User: The target is an SCP2 domain-containing protein from Aquificota.

Target sequence: MNKKVVLGTVLSLSFISMSYAADPWMGPEWTKKFCDYWNQNLQTTMAEWAEYNVKKEKGYKTIQFYRQDCNPHKKVEVRIKYENGKAVCIYGGEAKDPNPEFVMYATDQNWKSLAKGEFGFMGMGIMSKMTFQGSKVEAMKFMEPFKAFLIGLGKVPYSDSCP

Starting binder: DEEARAIIEDELAKVADELSEADLEQLRQFGQVAATFNAEEAEAYLDYAQRTTPPMDQSDDPGVTEEDARKMIPTARRIAQKLLERQRRLEA

Predicted complex (target, then binder):
């Protein structure tokens, strides 16, 4: 009985230690958790953006992103659907959309700076700190939602390892 | 792009004695990014710049005071306007 309890306690501690390790930043597992963060924190803020110019046959908008410092570059994505007046994240994980609305990449230093809200004067530090592929017109129209998304990238626990 | 650089530096010169070197560099970076826009992007950015009024959210640039941001915004609007006019000519 005591040996079984000690063994179970050791297994529980080992399991807790393994669950303590954070997922690699912008890896598929982290991005699934970021999708959960989105649904808890960004649905209202991003709602007008999620509705804006969404293509009817697709029905959602895709943001892909990756860490430029990791080799090979492993893209992840979130898919955002406008539902009931809210921006709902319906997928977070490995990039699989062949036609994303946005693709973003930056060095880790620049990603961390952006996640701290270091956007520069009138948001122009955003474009100098990342490579942004997609409608800059749309990004500028929805600059405050865009800033909230960037800050959110730092709110989900992560490790610096490459995914 | 010598014309975009000249636009930026001419506008910075008008306010060089009112702003710190750090603030002038932030305005220069602002202009350098804006100069990469096509006309539609430049117009959208001018709209954003015109909506931006003091006090700005200081998280956007924690090294810029509200007072300094108030001095910088009119210059940024002039730069954005002149870069838009340049880009319209290039695309005409």
């Amino acid at each position: 009985m005591n040996k079984k309890v000690v063994l179970g306690t050791v297994l529980s501690l080992s399991f807790i230690s393994m669950s303590y390790a954070a997922d690699p930043w912008m890896g598929p597992e982290w991005t699934k958790k970021f999708c959960d963060y989105w649904n808890q924190n960004l649905q209202t803020t991003m709602a007008e953006w999620a509705e804006y110019n969404v293509k009817k046959e697709k029905g959602y908008k895709t943001i892909q992103f990756y860490r430029q410092d990791c080799n090979p570059h492993k893209k992840v994505e979130v898919r955002i659907k406008y539902e009931n007046g809210k921006a709902v994240c319906i997928y977070g994980g490995e990039a699989k959309d062949p036609n994303p609305e946005f693709v973003m990449y930056a060095t880790d230093q620049n990603w961390k700076s952006l996640a701290k809200g270091e956007f520069g004067f009138m948001g122009m530090g955003i474009m100098s700190k990342m490579t942004f592929q997609g409608s800059k017109v749309e990004a500028m129209k929805f600059m405050e939602p865009f800033k909230a998304f960037l800050i959110g990238l730092g709110k989900v626990p992560y490790s610096d390892s490459c995914p | 792009d010598e014309e975009a650089r000249a636009i930026i530096e001419d506008e910075l010169a008008k306010v060089a004695d009112e702003l710190s070197e750090a603030d002038l560099e932030q305005l220069r970076q602002f202009g350098q990014v804006a100069a990469t826009f096509n006309a539609e992007e430049a117009e959208a950015y001018l709209d954003y710049a015109q909506r931006t009024t003091p006090p700005m959210d200081q998280s956007d640039d924690p090294g810029v005071t509200e007072e300094d941001a108030r001095k910088m915004i009119p210059t940024a609007r002039r730069i954005a306007q002149k870069l838009l006019e340049r880009q319209r000519r290039l695309e005409a």

All structures and binding effects here are predicted rather than measured, and may be mistaken. What does Y45Q do in the binder's third helix?

Model: Y45Q is predicted to impair binding severely. The binder's Tyr45 lies against target Met124 and Met140 and hydrogen-bonds to the backbone of Met122, whereas glutamine only grazes Met122, Met140 and Met143. The binder shifts, bringing its Gln29 to target Met124 and Gly125 while its third helix loses contact with target Lys136 and Val137. A polar amide probably suits this methionine-rich surface poorly. The starting binder remains the parent sequence.

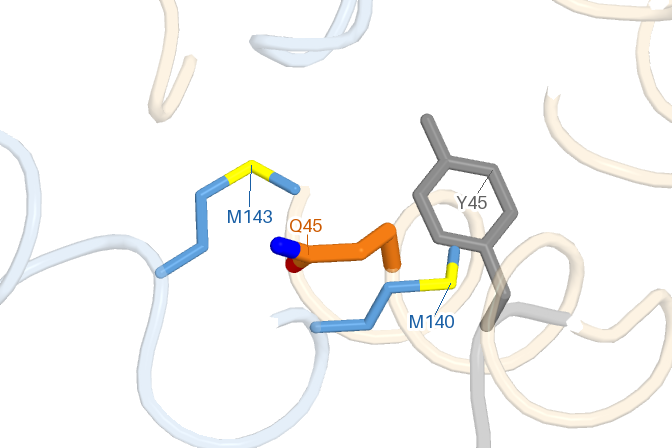
Y45Q near target Met140 and Met143, with the old binder laid onto the new pose, the old side chain gray, the new one orange and target residues blue. Each close-up shows one of several predicted models, with close polar atoms joined by dashes; the text follows the consensus of the predictions, so the two can differ.

User: What about Y48E, a turn further along that helix?

Model: Y48E leaves predicted binding about the same. The binder's Tyr48 touches target Met122 and Met143 and hydrogen-bonds to Lys147. Glutamate gives these up and rests against target Lys141. The ring appears dispensable despite its contacts, but with no gain, the parent sequence keeps it.

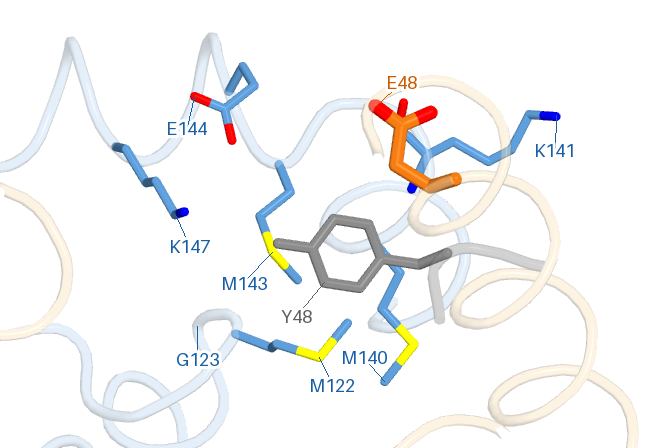
Y48E among target Met122, Lys141, Met143 and Lys147.

User: How does F30K in the second helix fare?

Model: This mutant underperforms in silico and is set aside. The binder's Phe30 sits against target Phe121, Met122 and Met124, and lysine reaches only Phe121 and Met124. The likely cost is putting a charge among nonpolar side chains.

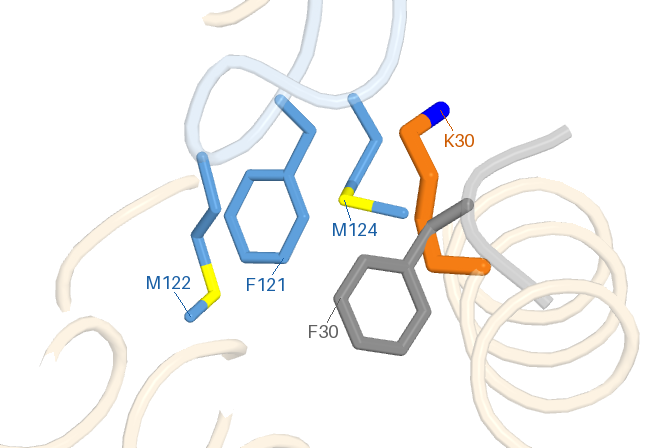
F30K beside target Phe121, Met122 and Met124.

User: Back at binder position 48, what happens with Y48N?

Model: Y48N performs on a par with the parent sequence in silico and is not kept. The short asparagine loses tyrosine's packing and its hydrogen bond to target Lys147, merely brushing Met140, Lys141 and Met143. With both glutamate and asparagine tolerated, this position seems to contribute little.

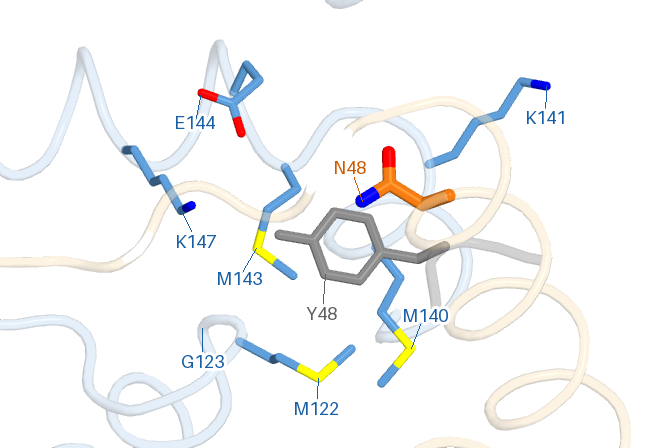
Y48N with target Met122, Met140, Lys141, Met143 and Lys147.

User: And D60W, in the fourth helix?

Model: The predicted stability of the complex is essentially unchanged, so the binder keeps Asp60. That aspartate forms a salt bridge with target Lys147 but also sits near the like charge of Glu144. Tryptophan has neither interaction and only skims target Gly117 and Phe119. Losing an attraction and a repulsion together may roughly cancel out.

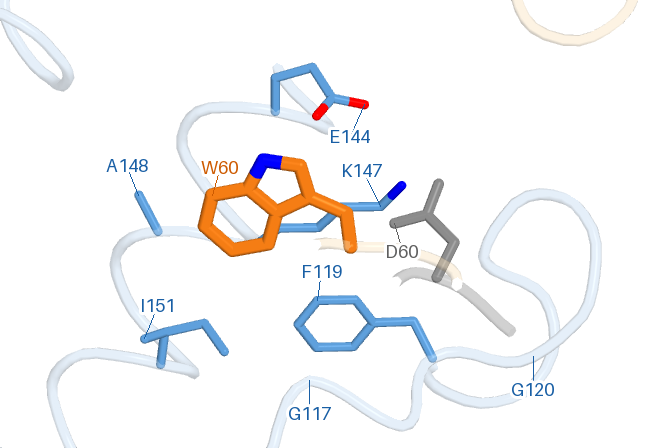
D60W near target Gly117, Phe119, Glu144 and Lys147.

User: What does A76F do in the fifth helix?

Model: A76F is predicted to destabilize the complex. The binder's Ala76 touches only target Phe121, while phenylalanine also reaches Met122 and Met124. However, binder Phe30 loses its contacts with target Phe121 and Met122, which suggests that the two binder rings compete for the same space. The replacement is dropped.

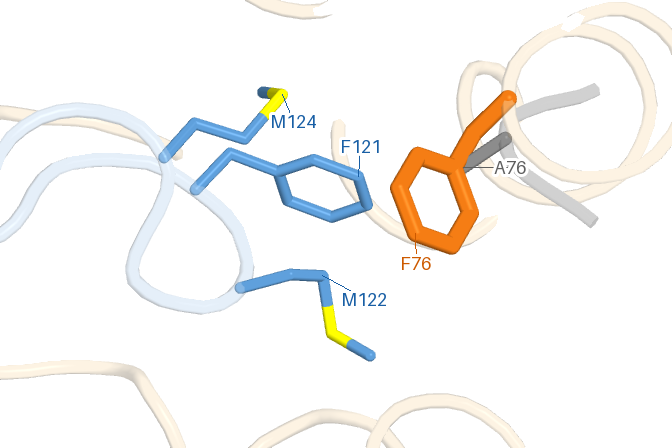
A76F beside target Phe121, Met122 and Met124.

User: And A76G at the same position?

Model: A76G is predicted to improve binding. Without alanine's methyl group, the position hardly contacts target Phe121, while elsewhere binder Asp60 comes to rest on target Phe119. Glycine usually costs a helix some stability, but the order of glycine over alanine over phenylalanine suggests that room around target Phe121 matters more here. This mutant becomes the parent sequence.

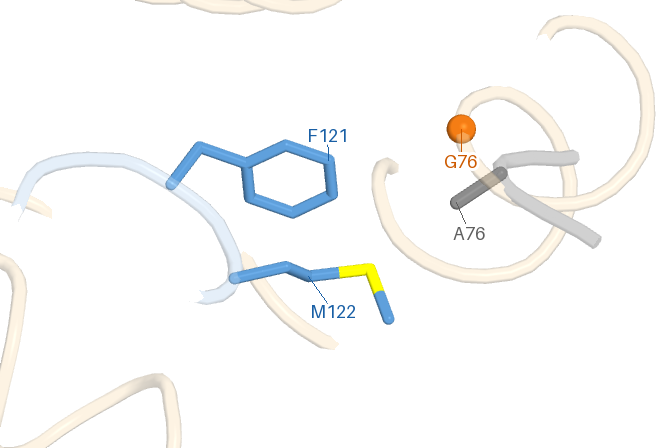
A76G next to target Phe121 and Met122.

User: On that background, what is the effect of L27I in the second helix?

Model: The L27I mutant outperforms the parent sequence in silico. Leucine and isoleucine both lie against target Phe121. Elsewhere, binder Val33, Asp60 and Ile73 lose touch with target Ser128, Phe119 and Phe121, respectively. Isoleucine branches closer to the backbone and may fit the ring differently, but the contacts do not explain the gain. L27I is carried forward with A76G.

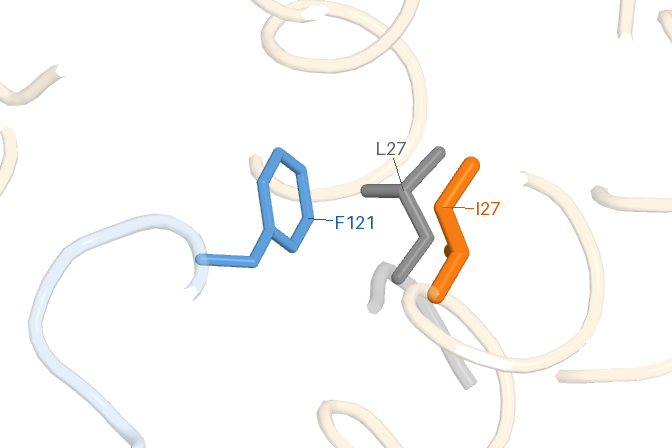
L27I beside target Phe121.

User: What about E41L in the third helix?

Model: E41L is predicted to impair binding, so the binder retains Glu41. Glutamate lies against target Lys136 and Val137, and leucine keeps both contacts and adds Met140. No salt bridge is modelled for the glutamate, but a negative, water-friendly side chain may still be a better neighbor for the lysine than a hydrocarbon is.

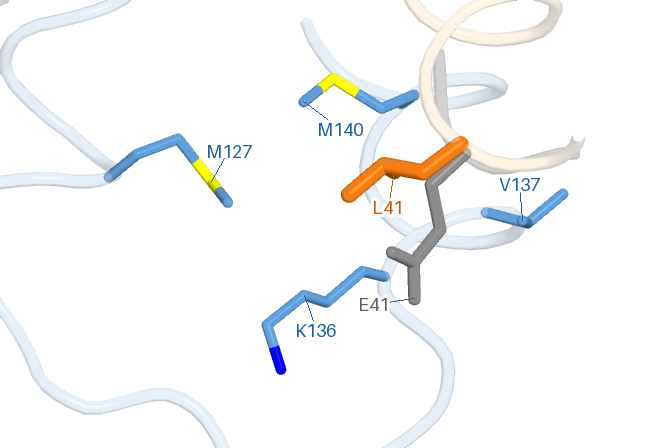
E41L with target Met127, Lys136, Val137 and Met140.

User: Returning to binder position 30, how does F30A do?

Model: This replacement is predicted to stabilize the complex. Alanine still touches target Phe121 and Met124, though it gives up Met122. Binder Gln26 gains a hydrogen bond to the backbone of target Phe121, binder Val33 meets target Met127, and binder Tyr45 trades its hydrogen bond to target Met122 for packing against it.

A small nonpolar residue plausibly lets the target loop settle against the binder. Lysine also lost the Met122 contact, so its charge or length is the likelier cause of its poorer showing. F30A joins the parent sequence.

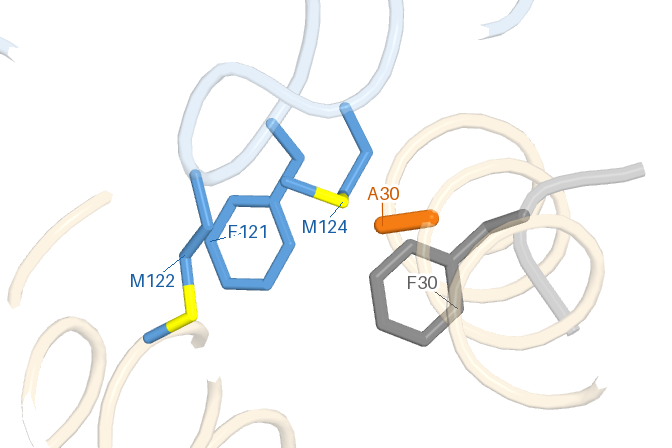
F30A beside target Phe121, Met122 and Met124.

User: What does M56Q do in the fourth helix?

Model: M56Q makes no clear difference to predicted binding and is not adopted. The binder's Met56 leans on target Phe121, whereas glutamine finds no consistent partner. Binder Asp60 loses its backbone hydrogen bonds with target Phe119 and Gly120, but binder Asp57 is no longer close to the like charge of target Glu144. That relief may offset the losses.

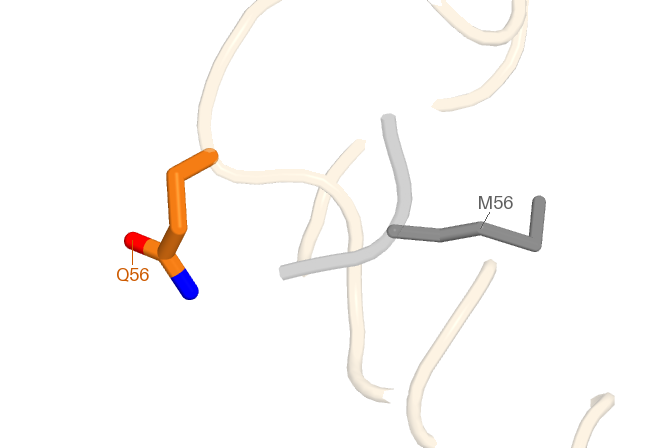
M56Q with the old binder laid onto the new pose and no target residue close enough to be drawn.

User: And its neighbor, D57L?

Model: D57L is predicted to improve binding. The binder's Asp57 puts a negative charge near target Glu144, and leucine removes that charge while packing against target Phe121. Binder Asp60 loses the same backbone hydrogen bonds as in the M56Q mutant. Both replacements relieve the repulsion, but only this one supplies a new nonpolar contact with the ring, which may account for the difference. The parent sequence now includes D57L.

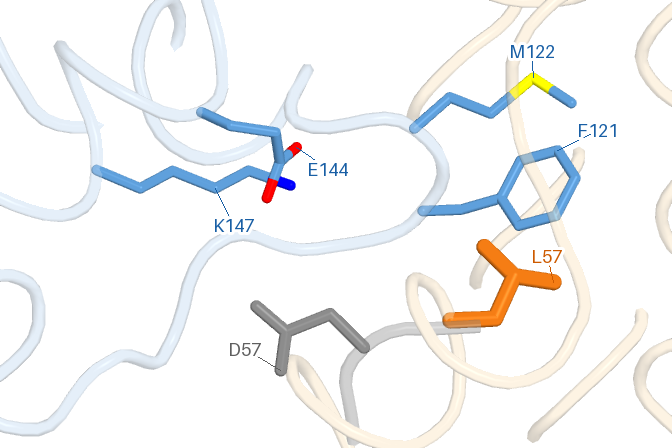
D57L among target Phe121, Met122, Glu144 and Lys147.

User: How does Y45W behave in this parent sequence?

Model: Y45W comes out about level in silico, so tyrosine stays. Both rings lie against target Met122, Met124 and Met140. Tryptophan adds a hydrogen bond to the backbone of target Met122, while binder Gln26 loses its bond to target Phe121. The larger ring seems to do much the same job.

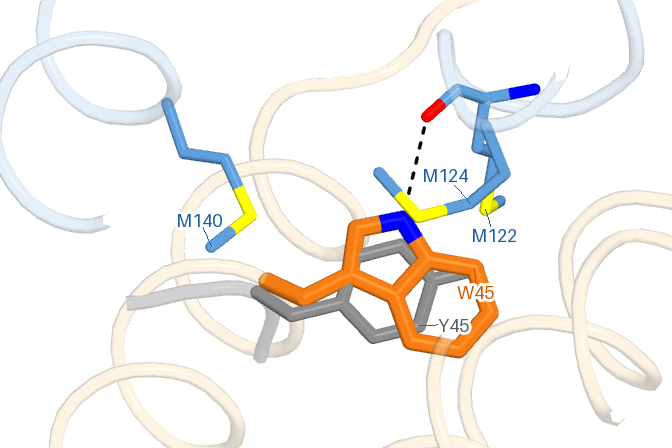
Y45W with target Met122, Met124 and Met140.

User: What about Y45V?

Model: Predicted binding holds roughly steady with Y45V, and the parent sequence is unchanged. Valine keeps tyrosine's contacts with target Met124 and Met140 but not Met122. Binder Tyr48 picks up a contact with target Met140 as binder Phe37 loses one. An aromatic ring is apparently not required at position 45 in this background.

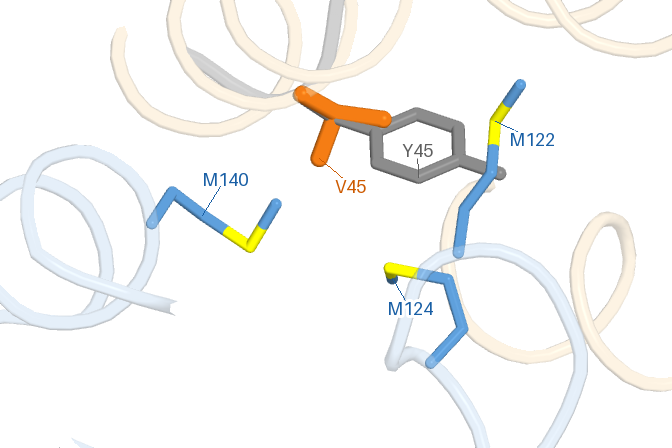
Y45V beside target Met122, Met124 and Met140.

User: And Y45L?

Model: Y45L is predicted neither to stabilize nor to destabilize the complex appreciably, and it is not carried forward. Like valine, leucine touches target Met124 and Met140 and loses Met122. Tyrosine, tryptophan, valine and leucine all offer these methionines a nonpolar surface, which seems to matter more than size or a hydrogen bond. That would fit the large drop with glutamine, although that replacement was made in the starting binder.

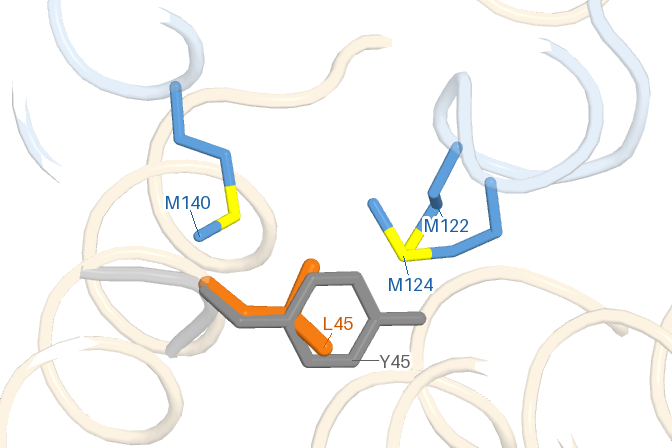
Y45L near target Met122, Met124 and Met140.

User: Which design ranks highest overall?

Model: The binder combining L27I, F30A, D57L and A76G does. It outperforms the starting binder in silico by a wide margin, and its interface is predicted with confidence.

Its sequence is: DEEARAIIEDELAKVADELSEADLEQIRQAGQVAATFNAEEAEAYLDYAQRTTPPMLQSDDPGVTEEDARKMIPTGRRIAQKLLERQRRLEA

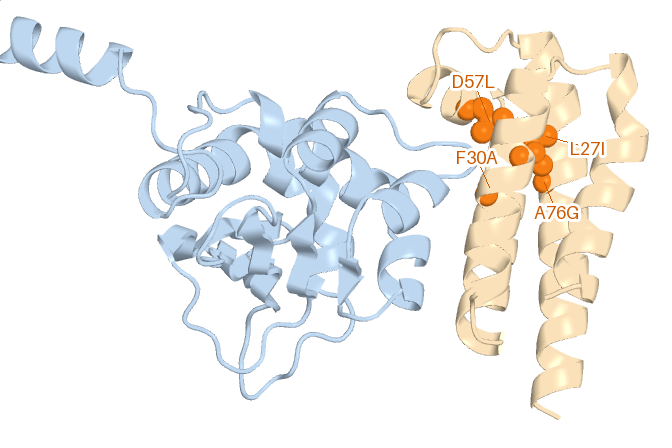
The whole final complex, with the target pale blue, the binder pale orange and the side chains that differ from the start as orange spheres.

User: What does this target want from a binder?

Model: The predictions favor a roomy, nonpolar pocket for Phe121 in the target's loop. Binder Ile27, Leu57 and Met72 line it, and Gln26 hydrogen-bonds to the loop's backbone. Small residues do best at binder positions 30 and 76, with alanine at the first and glycine at the second.

They also favor hydrophobic cover for target Met124 and Met140, which binder Val33, Phe37, Ala44 and Tyr45 provide between them. Of these, only position 45 was varied, and it accepts aromatic or aliphatic side chains. Beside target Lys136, glutamate is preferred to leucine at binder position 41. Binder positions 48, 56 and 60 touch the target but tolerate the replacements tried.

The features to avoid in the binder appear to be a polar amide at 45, a charge at 30, bulky rings at 30 or 76, and an acidic side chain at 57 near target Glu144. Reaching more target residues does not by itself improve predicted binding, and around target Phe121 the predictions favor leaving space for the ring.